The target is an SMP-30/gluconolaconase/LRE-like protein from Pseudomonadota.

Target sequence: MNRLGRDEPLPPQMQGRWIGADDPLSELVVNGGTITCFGSVVNYDHKVIIEKDGALTVGLGVDDDSRIDDFQRENITGLVITPDGRFVVYNVRFGLEFVRPTP

Starting binder sequence: SFDYKAFLRLLDEVGDPKLLGRVVIKEIREAGDASGLNEEDIKEIEQIVEDNLDKSNVKIWELIGERFPFWFGLAAYPLYKALKKLVKELRAQ

Backbone model:
């Protein structure tokens, strides 16, 4: 398993600006390895990128055990693009679907 | 297709927390090194299930994710696929 740092980009398919499927005021921006969710930068230390069952998944983590509880409550910890192209992000409490902004 | 509400419904449709635990552990072992979890971690997952048999499967899933958040971020879609198959099999009985 290869853990990647914040300076490695997320997959090309996740890059750019996304809005909430149920709330166009909700915004997710992926720029290289930087994730900005609802206007706040997700402060993760490492990620793993996996393709399985036609889905593209990114898991986010922190290196310091003392930060785990705060991180997973305050931030998304997983991002997935499904085989049919849906972008879902989630943590232990909730999941949100994002879509590309419509012209 | 996958959505998080459908995933949560499938968790509840499994019913038996021990069966959920077995599916989770099977997915971890099939992922191998990619899961980031070893056999001691699997034992902790078994213990979480055993300690919470009176809880909903959604709650058990959340407890596992709180303990192993890196794995949790990787696991939702593969587990969703496995749960769909399991629930289909349970309905056929």
């Amino acid at each position: 398993m290869n853990r990647l740092g914040r300076d490695e980009p997320l997959p090309p398919q996740m890059q750019g600006r996304w809005i909430g499927a149920d709330d166009p005021l909700s915004e997710l921006v992926v720029n290289g390895g930087t994730i900005t969710c609802f206007g706040s930068v997700v402060n993760y230390d490492h990620k793993v990128i996996i393709e399985k069952d036609g889905a593209l998944t990114v898991g986010l983590g922190v290196d310091d055990d003392s930060r785990i509880d705060d991180f997973q409550r305050e931030n998304i910890t997983g991002l997935v693009i499904t085989p049919d192209g849906r972008f879902v992000v989630y943590n232990v409490r909730f999941g949100l679907e994002f879509v590309r902004p419509t012209p | 297709s996958f959505d998080y509400k459908a995933f949560l419904r499938l968790l509840d449709e499994v019913g038996d927390p021990k069966l959920l635990g077995r599916v989770v552990i099977k997915e971890i072992r099939e992922a191998g090194d990619a899961s980031g979890l070893n056999e001691e971690d699997i034992k902790e997952i078994e213990q979480i299930v055993e300690d919470n048999l009176d809880k909903s499967n959604v709650k058990i899933w959340e407890l596992i994710g709180e303990r192993f958040p890196f794995w949790f971020g990787l696991a939702a879609y593969p587990l969703y696929k496995a749960l769909k198959k399991l629930v289909k099999e349970l309905r056929a009985q």

All structures and binding outcomes described here come from computation rather than measurement.

Step 1 makes two replacements in the binder, S to V at position 1 and E to D at position 27. Predicted affinity decreases. In the starting design, S1 in the N-terminal loop hydrogen-bonds to target D84 and rests against target R86, while E27 in helix 2 forms a salt bridge with target K52. Valine has no hydroxyl and aspartate has a shorter reach, so either could cost a polar contact, but the variant cannot be placed reliably on the target. The starting sequence remains the working design.

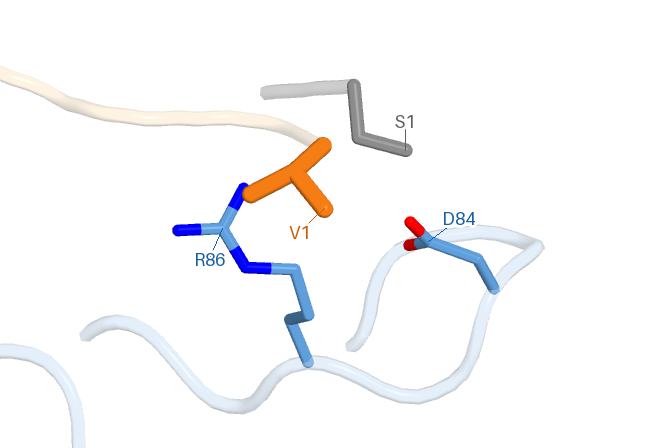
S to V at position 1, overlaid on the earlier design's pose near target D84 and R86, with the old side chain gray, the new one orange and target residues blue. These views use one predicted model apiece and draw its polar contacts as dashes; the text counts only contacts that most of the models share.

Step 2 replaces S with W at position 1, and the variant ranks about the same. Tryptophan still lies against target R86, but the hydrogen bond to target D84 disappears, as does a backbone hydrogen bond from binder F2 to target R86. These bonds may contribute little, or the large ring may make up for them. Serine stays.

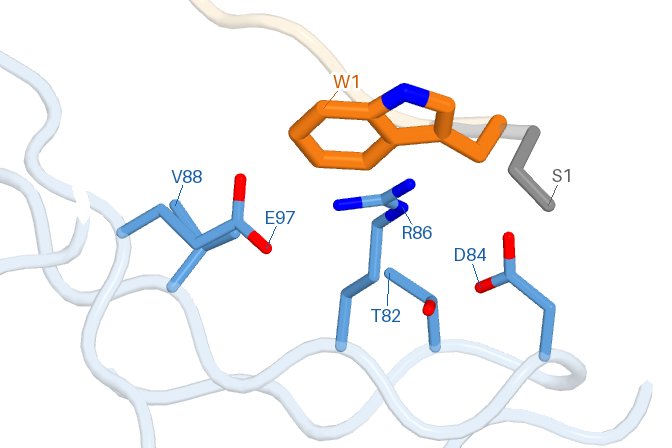
S to W at position 1, with target T82, D84, R86, V88 and E97.

Step 3 changes K to S at position 81, in helix 5. Predicted affinity is essentially unchanged. Both side chains only graze target D53, which suggests that the lysine gains little from the nearby opposite charge. Binder Y4 picks up a hydrogen bond to the backbone of target V92 and a contact with target R93, without evident benefit. The replacement is not kept.

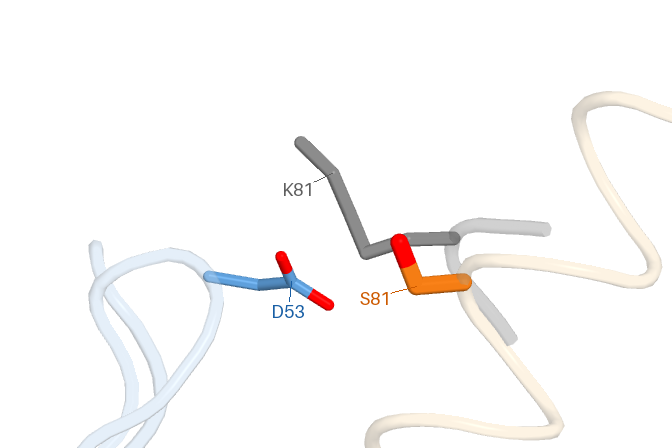
K to S at position 81, beside target D53.

Step 4 combines S to T at position 1 with E to K at position 66. The ranking holds roughly level, and neither is adopted. Threonine preserves a hydroxyl at the N-terminus. Binder E66, in helix 4, meets target Q72 through a backbone hydrogen bond, which might survive a reversal of charge, although the variant's position is too uncertain to confirm this.

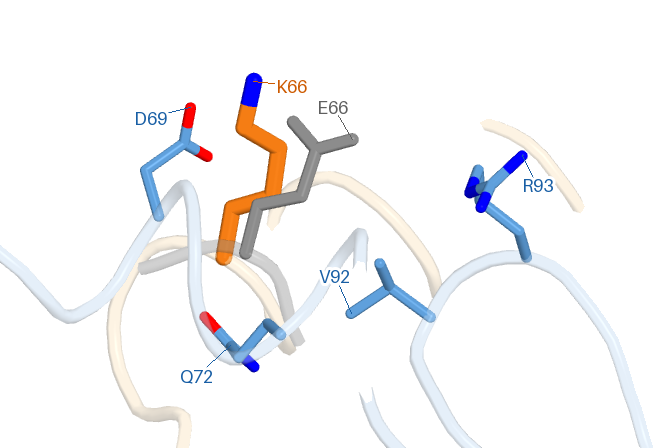
E to K at position 66, with target D69, Q72, V92 and R93.

Step 5 introduces E to M at position 27 and G to Y at position 73. The pair ranks worse than the working design. Methionine cannot form the salt bridge with target K52. Binder G73, in helix 5, comes close enough to target Y90 for a backbone hydrogen bond, so a ring here may not fit. No dependable model of the complex emerges, and this step cannot separate the two effects.

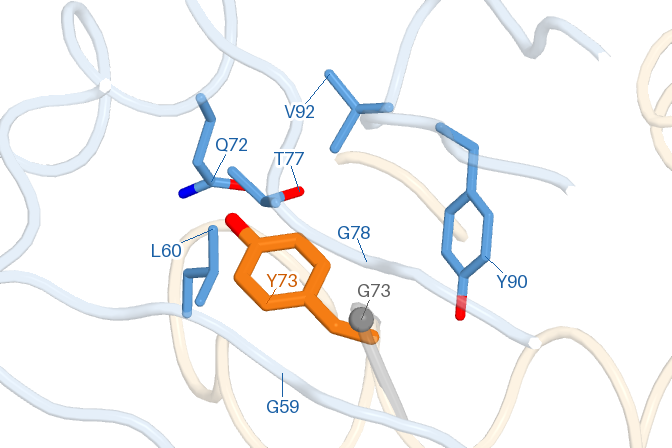
G to Y at position 73, among target G59, L60, T77, G78 and Y90.

In step 6, E to H at position 62 accompanies G to L at position 73. Predicted affinity falls. Binder E62, in helix 4, has only a marginal contact with target V92, whereas leucine adds bulk where the binder backbone approaches target Y90. Crowding is plausible, but the new contacts are unresolved and the histidine may also contribute.

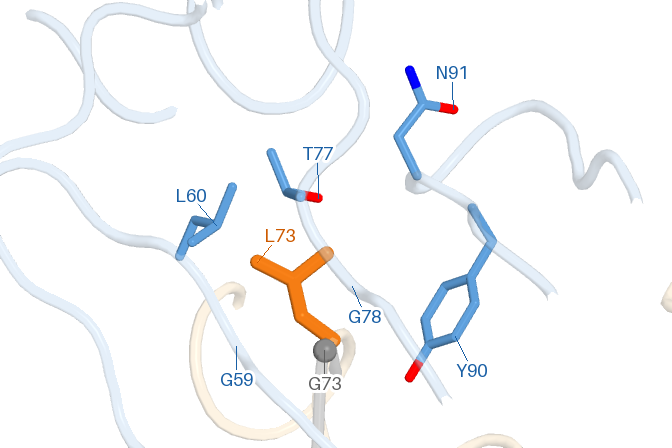
G to L at position 73, among target G59, T77, G78, Y90 and N91.

Step 7 makes the replacement G to Y at position 73 alone. It ranks worse, so this tyrosine is unfavorable even with binder E27 intact. The binding arrangement is uncertain, but the likely explanation is that glycine, having no side chain, lets helix 5 sit close to target Y90. The working design keeps G73.

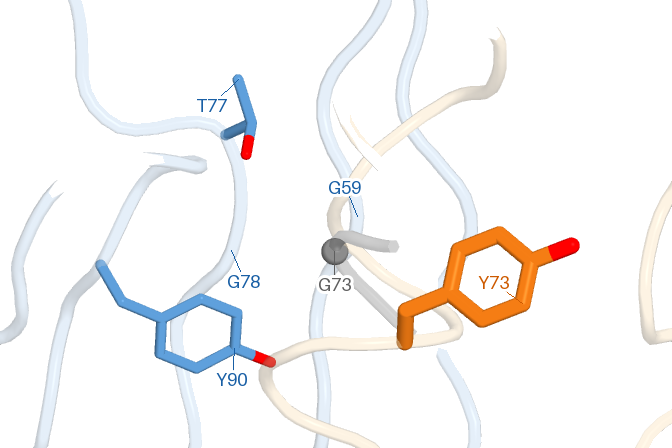
G to Y at position 73, overlaid on the earlier design's pose, with target G59, T77, G78 and Y90.

Step 8 pairs G to E at position 65 with K to H at position 81, and predicted affinity decreases. Binder G65, in helix 4, just brushes target Q72 and V92, and K81 is similarly peripheral to target D53. Glutamate may put bulk and charge into a narrow gap, but without a trustworthy model or a separate test, the loss cannot be assigned to either replacement.

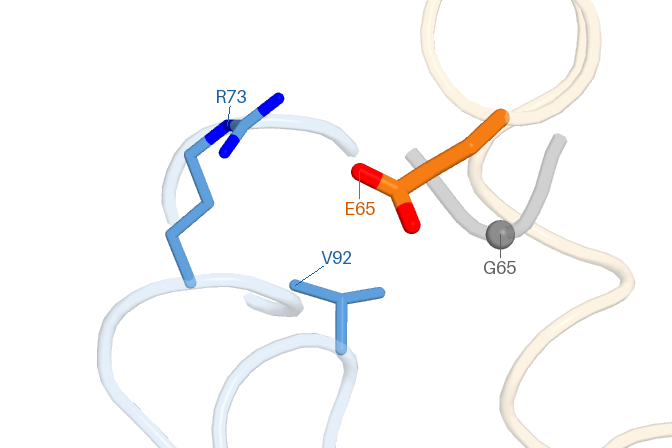
G to E at position 65, with target R73 and V92.

Step 9 changes Y to N at position 77, in helix 5. The variant ranks worse. The tyrosine covers a largely nonpolar patch formed by target A55, V80, T82 and P83. Asparagine is smaller and more polar and probably cannot cover the same surface, though its own contacts remain undefined.

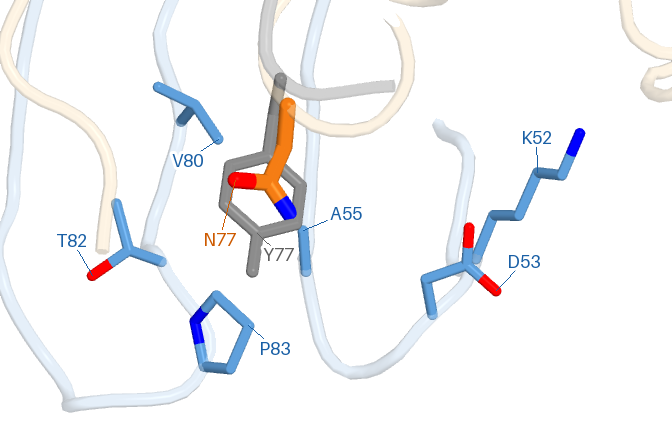
Y to N at position 77, with target A55, V80, T82 and P83.

Step 10 brings together E to N at position 66 and F to I at position 72. Predicted affinity increases. Binder N66 hydrogen-bonds to target Q72, where glutamate made a backbone hydrogen bond. In helix 5, F72 lay against target N91 and V92, and the smaller isoleucine touches only V92. Elsewhere, binder Y4 now contacts target V92 and hydrogen-bonds to its backbone, and binder E62 forms a salt bridge with target R93. The pair may let the binder settle more closely around this target loop, although neither replacement can be credited alone. Both enter the working design.

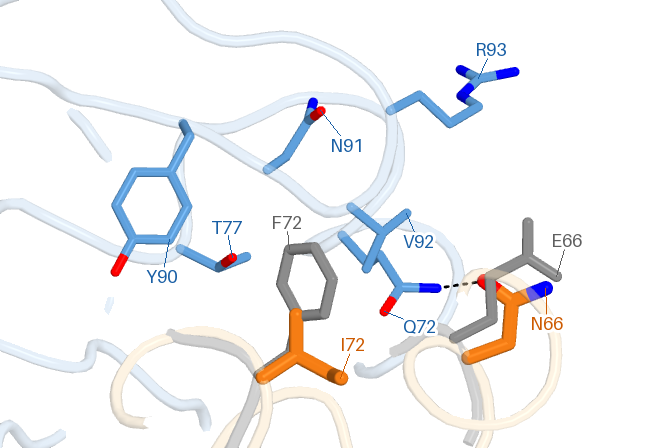
E to N at position 66 and F to I at position 72, with target Q72, N91, V92 and R93.

Step 11 replaces L with K at position 74, in helix 5. Predicted affinity drops sharply. Leucine sits on a hydrophobic strand surface made of target V48, I50 and G59. The variant has no well-defined placement, but lysine would presumably have to bury its charge there with no partner to offset it.

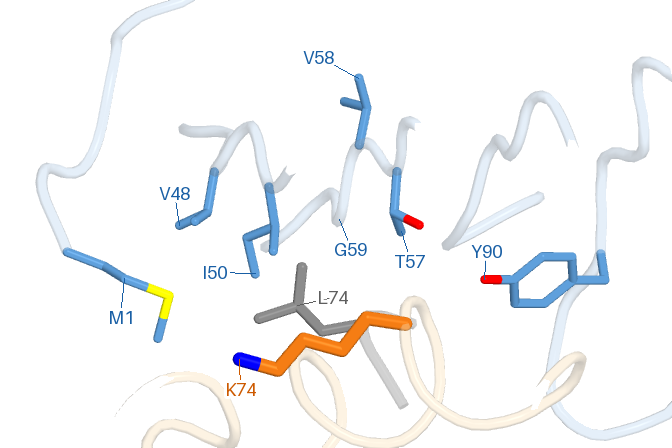
L to K at position 74, with target V48, I50, T57 and G59.

Step 12 changes S to K at position 1, with no appreciable effect on the ranking. In the current working design, S1 touches and hydrogen-bonds to target R86. Lysine keeps the contact but puts two positive charges close together, and the salt bridge between binder E62 and target R93 is lost. These contacts do not explain the neutral result. Serine is retained.

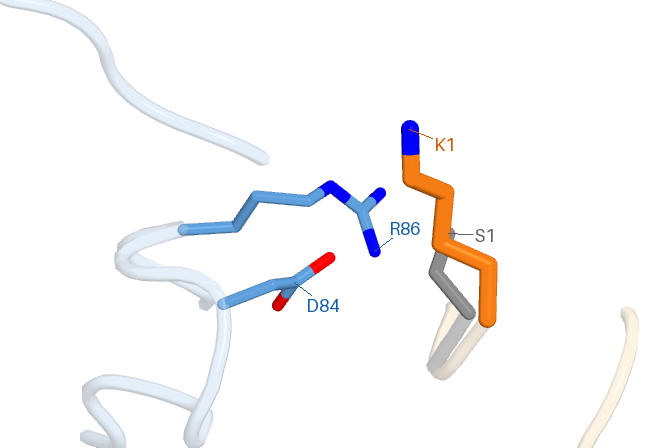
S to K at position 1, near target D84 and R86.

Step 13 introduces Y to Q at position 77, and the variant ranks far worse. Glutamine is longer than the asparagine of step 9, yet it too yields no reliable complex. A flexible amide appears to be a poor substitute for a broad ring against target A55, V80, T82 and P83.

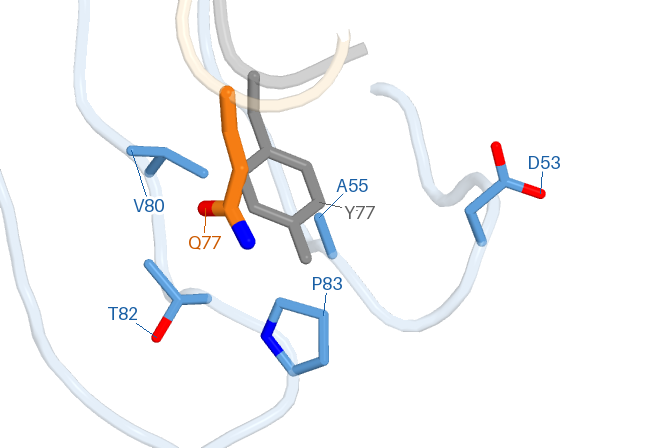
Y to Q at position 77, with target D53, A55, V80, T82 and P83.

Step 14 combines D to E at position 33 with L to F at position 74. Predicted affinity decreases. Binder D33 lies in a loop and scarcely reaches target M1, whereas L74 fits against target V48, I50 and G59. Phenylalanine is hydrophobic but may have an unsuitable shape for that surface. This reading is tentative, since two residues change and the new contacts are unclear.

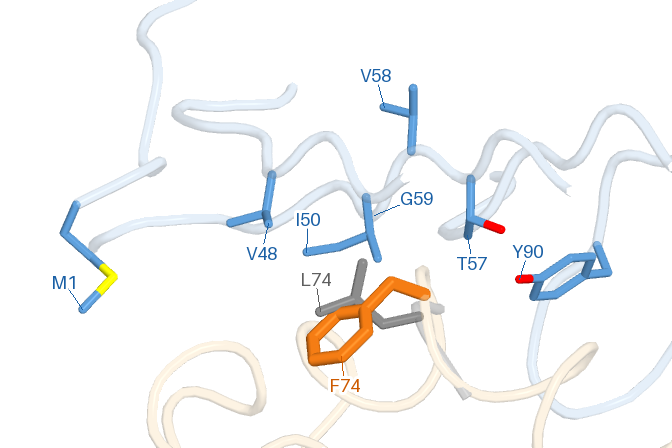
L to F at position 74, with target M1, V48, I50 and G59.

Step 15 changes G to A at position 65. The result is a large decrease in predicted affinity. Glycine's faint contacts with target Q72 and V92 do not account for it, and the variant cannot be positioned with confidence. There may be no room for even a methyl group, or the binder's own conformation may depend on glycine. Either would also fit the glutamate in step 8.

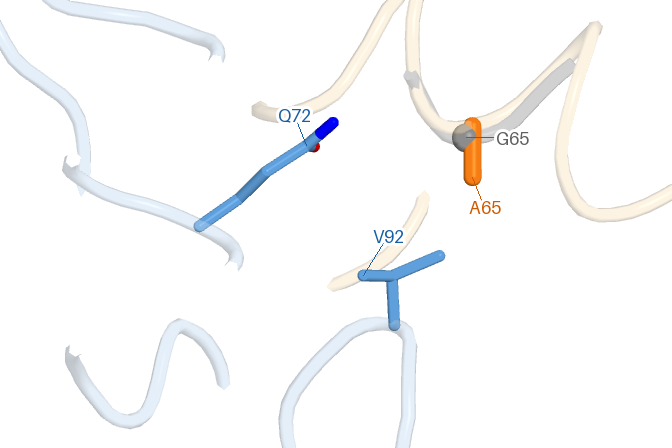
G to A at position 65, near target Q72 and V92.

Step 16 replaces K with V at position 81. The variant ranks far better. Valine rests against target D53, as lysine does in the working design, and the contacts shift elsewhere. Binder E30 gains a salt bridge with target K52, binder F70 reaches target G61, and binder F2 trades target T82 for Y90. Serine here made no difference in the starting design, so removing the charge is probably not the whole explanation. A compact nonpolar side chain may help seat the binder. V81 is carried forward.

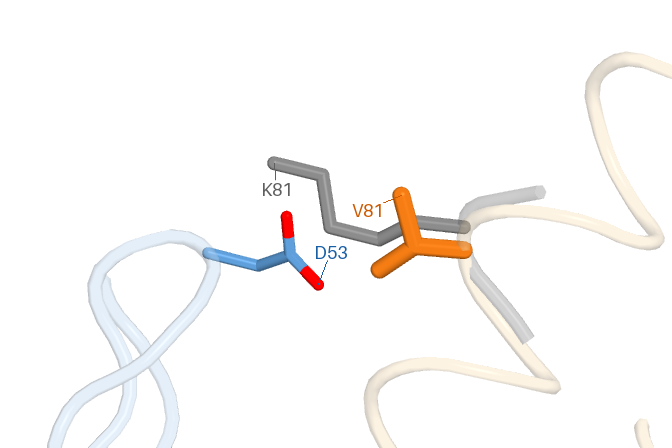
K to V at position 81, beside target D53.

Step 17 changes Y to M at position 77, and predicted affinity falls steeply. Methionine is nonpolar, like much of the patch at target A55, V80, T82 and P83, but gives no dependable binding arrangement. Together with the two amides, it suggests that the size and flat shape of tyrosine matter here.

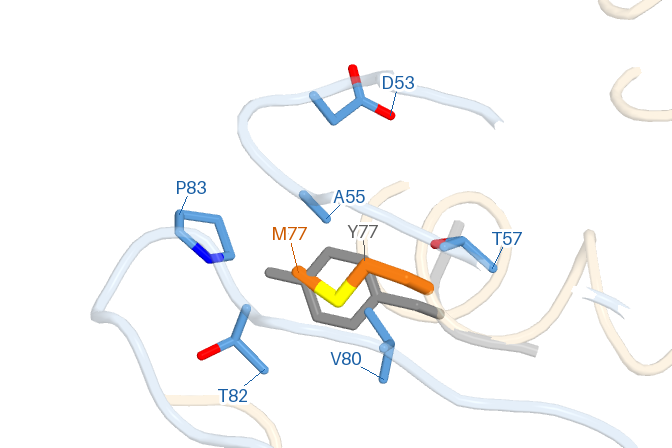
Y to M at position 77, with target A55, T57, V80, T82 and P83.

Step 18 makes the replacements F to Y at position 2, in the N-terminal loop, and Y to F at position 4, in helix 1. The pair ranks far worse. Binder F2 contacts target V80, V88 and Y90, whereas tyrosine keeps only V88 of these, adding target T82 and a backbone hydrogen bond to target R86. At position 4, phenylalanine still lies against target R93, F94 and G95, but loses contact with Y90 and V92 and the hydrogen bonds to the backbone of N91 and V92. Binder E62 and W71 also part from target R93 and M1, respectively. The Y4 hydroxyl plausibly anchors this region, though the hydroxyl added at position 2 may share the blame. Neither replacement is kept.

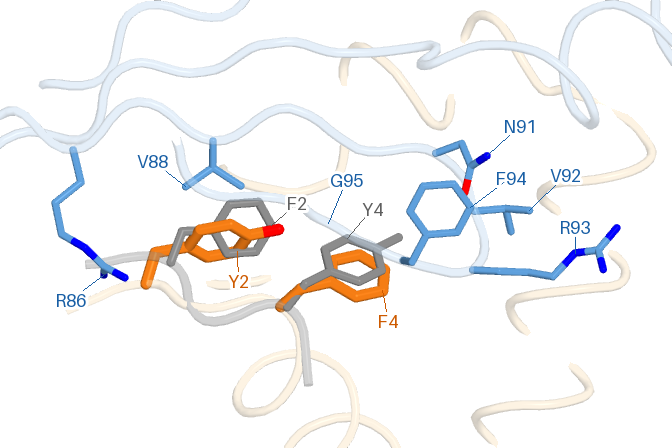
F to Y at position 2 and Y to F at position 4, with target R86, V88, N91, V92, R93, F94 and G95.

The best design in the series is that of step 16, which carries E to N at position 66, F to I at position 72 and K to V at position 81. It ranks far better than the start, and its interface is predicted with confidence.

Final binder sequence: SFDYKAFLRLLDEVGDPKLLGRVVIKEIREAGDASGLNEEDIKEIEQIVEDNLDKSNVKIWELIGNRFPFWIGLAAYPLYVALKKLVKELRAQ

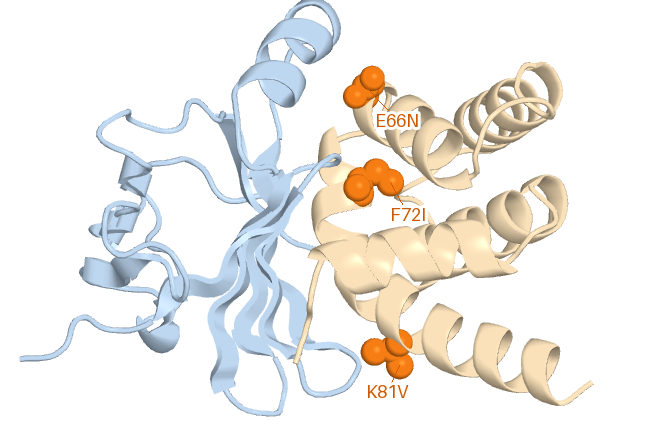
The whole final complex, with the target pale blue, the binder pale orange and the side chains that differ from the start as orange spheres.

For this target, the predictions favor a binder that lays helix 5 closely across the nonpolar face of the strands. They prefer leucine at binder position 74, against target V48 and I50, and tyrosine at 77, over target A55, V80, T82 and P83. Binder P69 and F70 also make broad contacts, though neither is varied here. Glycine is favored at binder positions 65 and 73, valine at 81, and asparagine at 66 together with isoleucine at 72. Near the N-terminus, the preferred pair is F2 and Y4, with the tyrosine hydrogen-bonded to the backbone of target N91 and V92, while position 1 tolerates quite different side chains.

The predictions argue against adding a side chain at either glycine, placing a positive charge at 74, exchanging the ring at 77 for an amide or a flexible chain, and swapping the aromatic residues at 2 and 4. Phenylalanine at 74 and replacements of binder E27 also look unfavorable, though they appear only alongside other changes.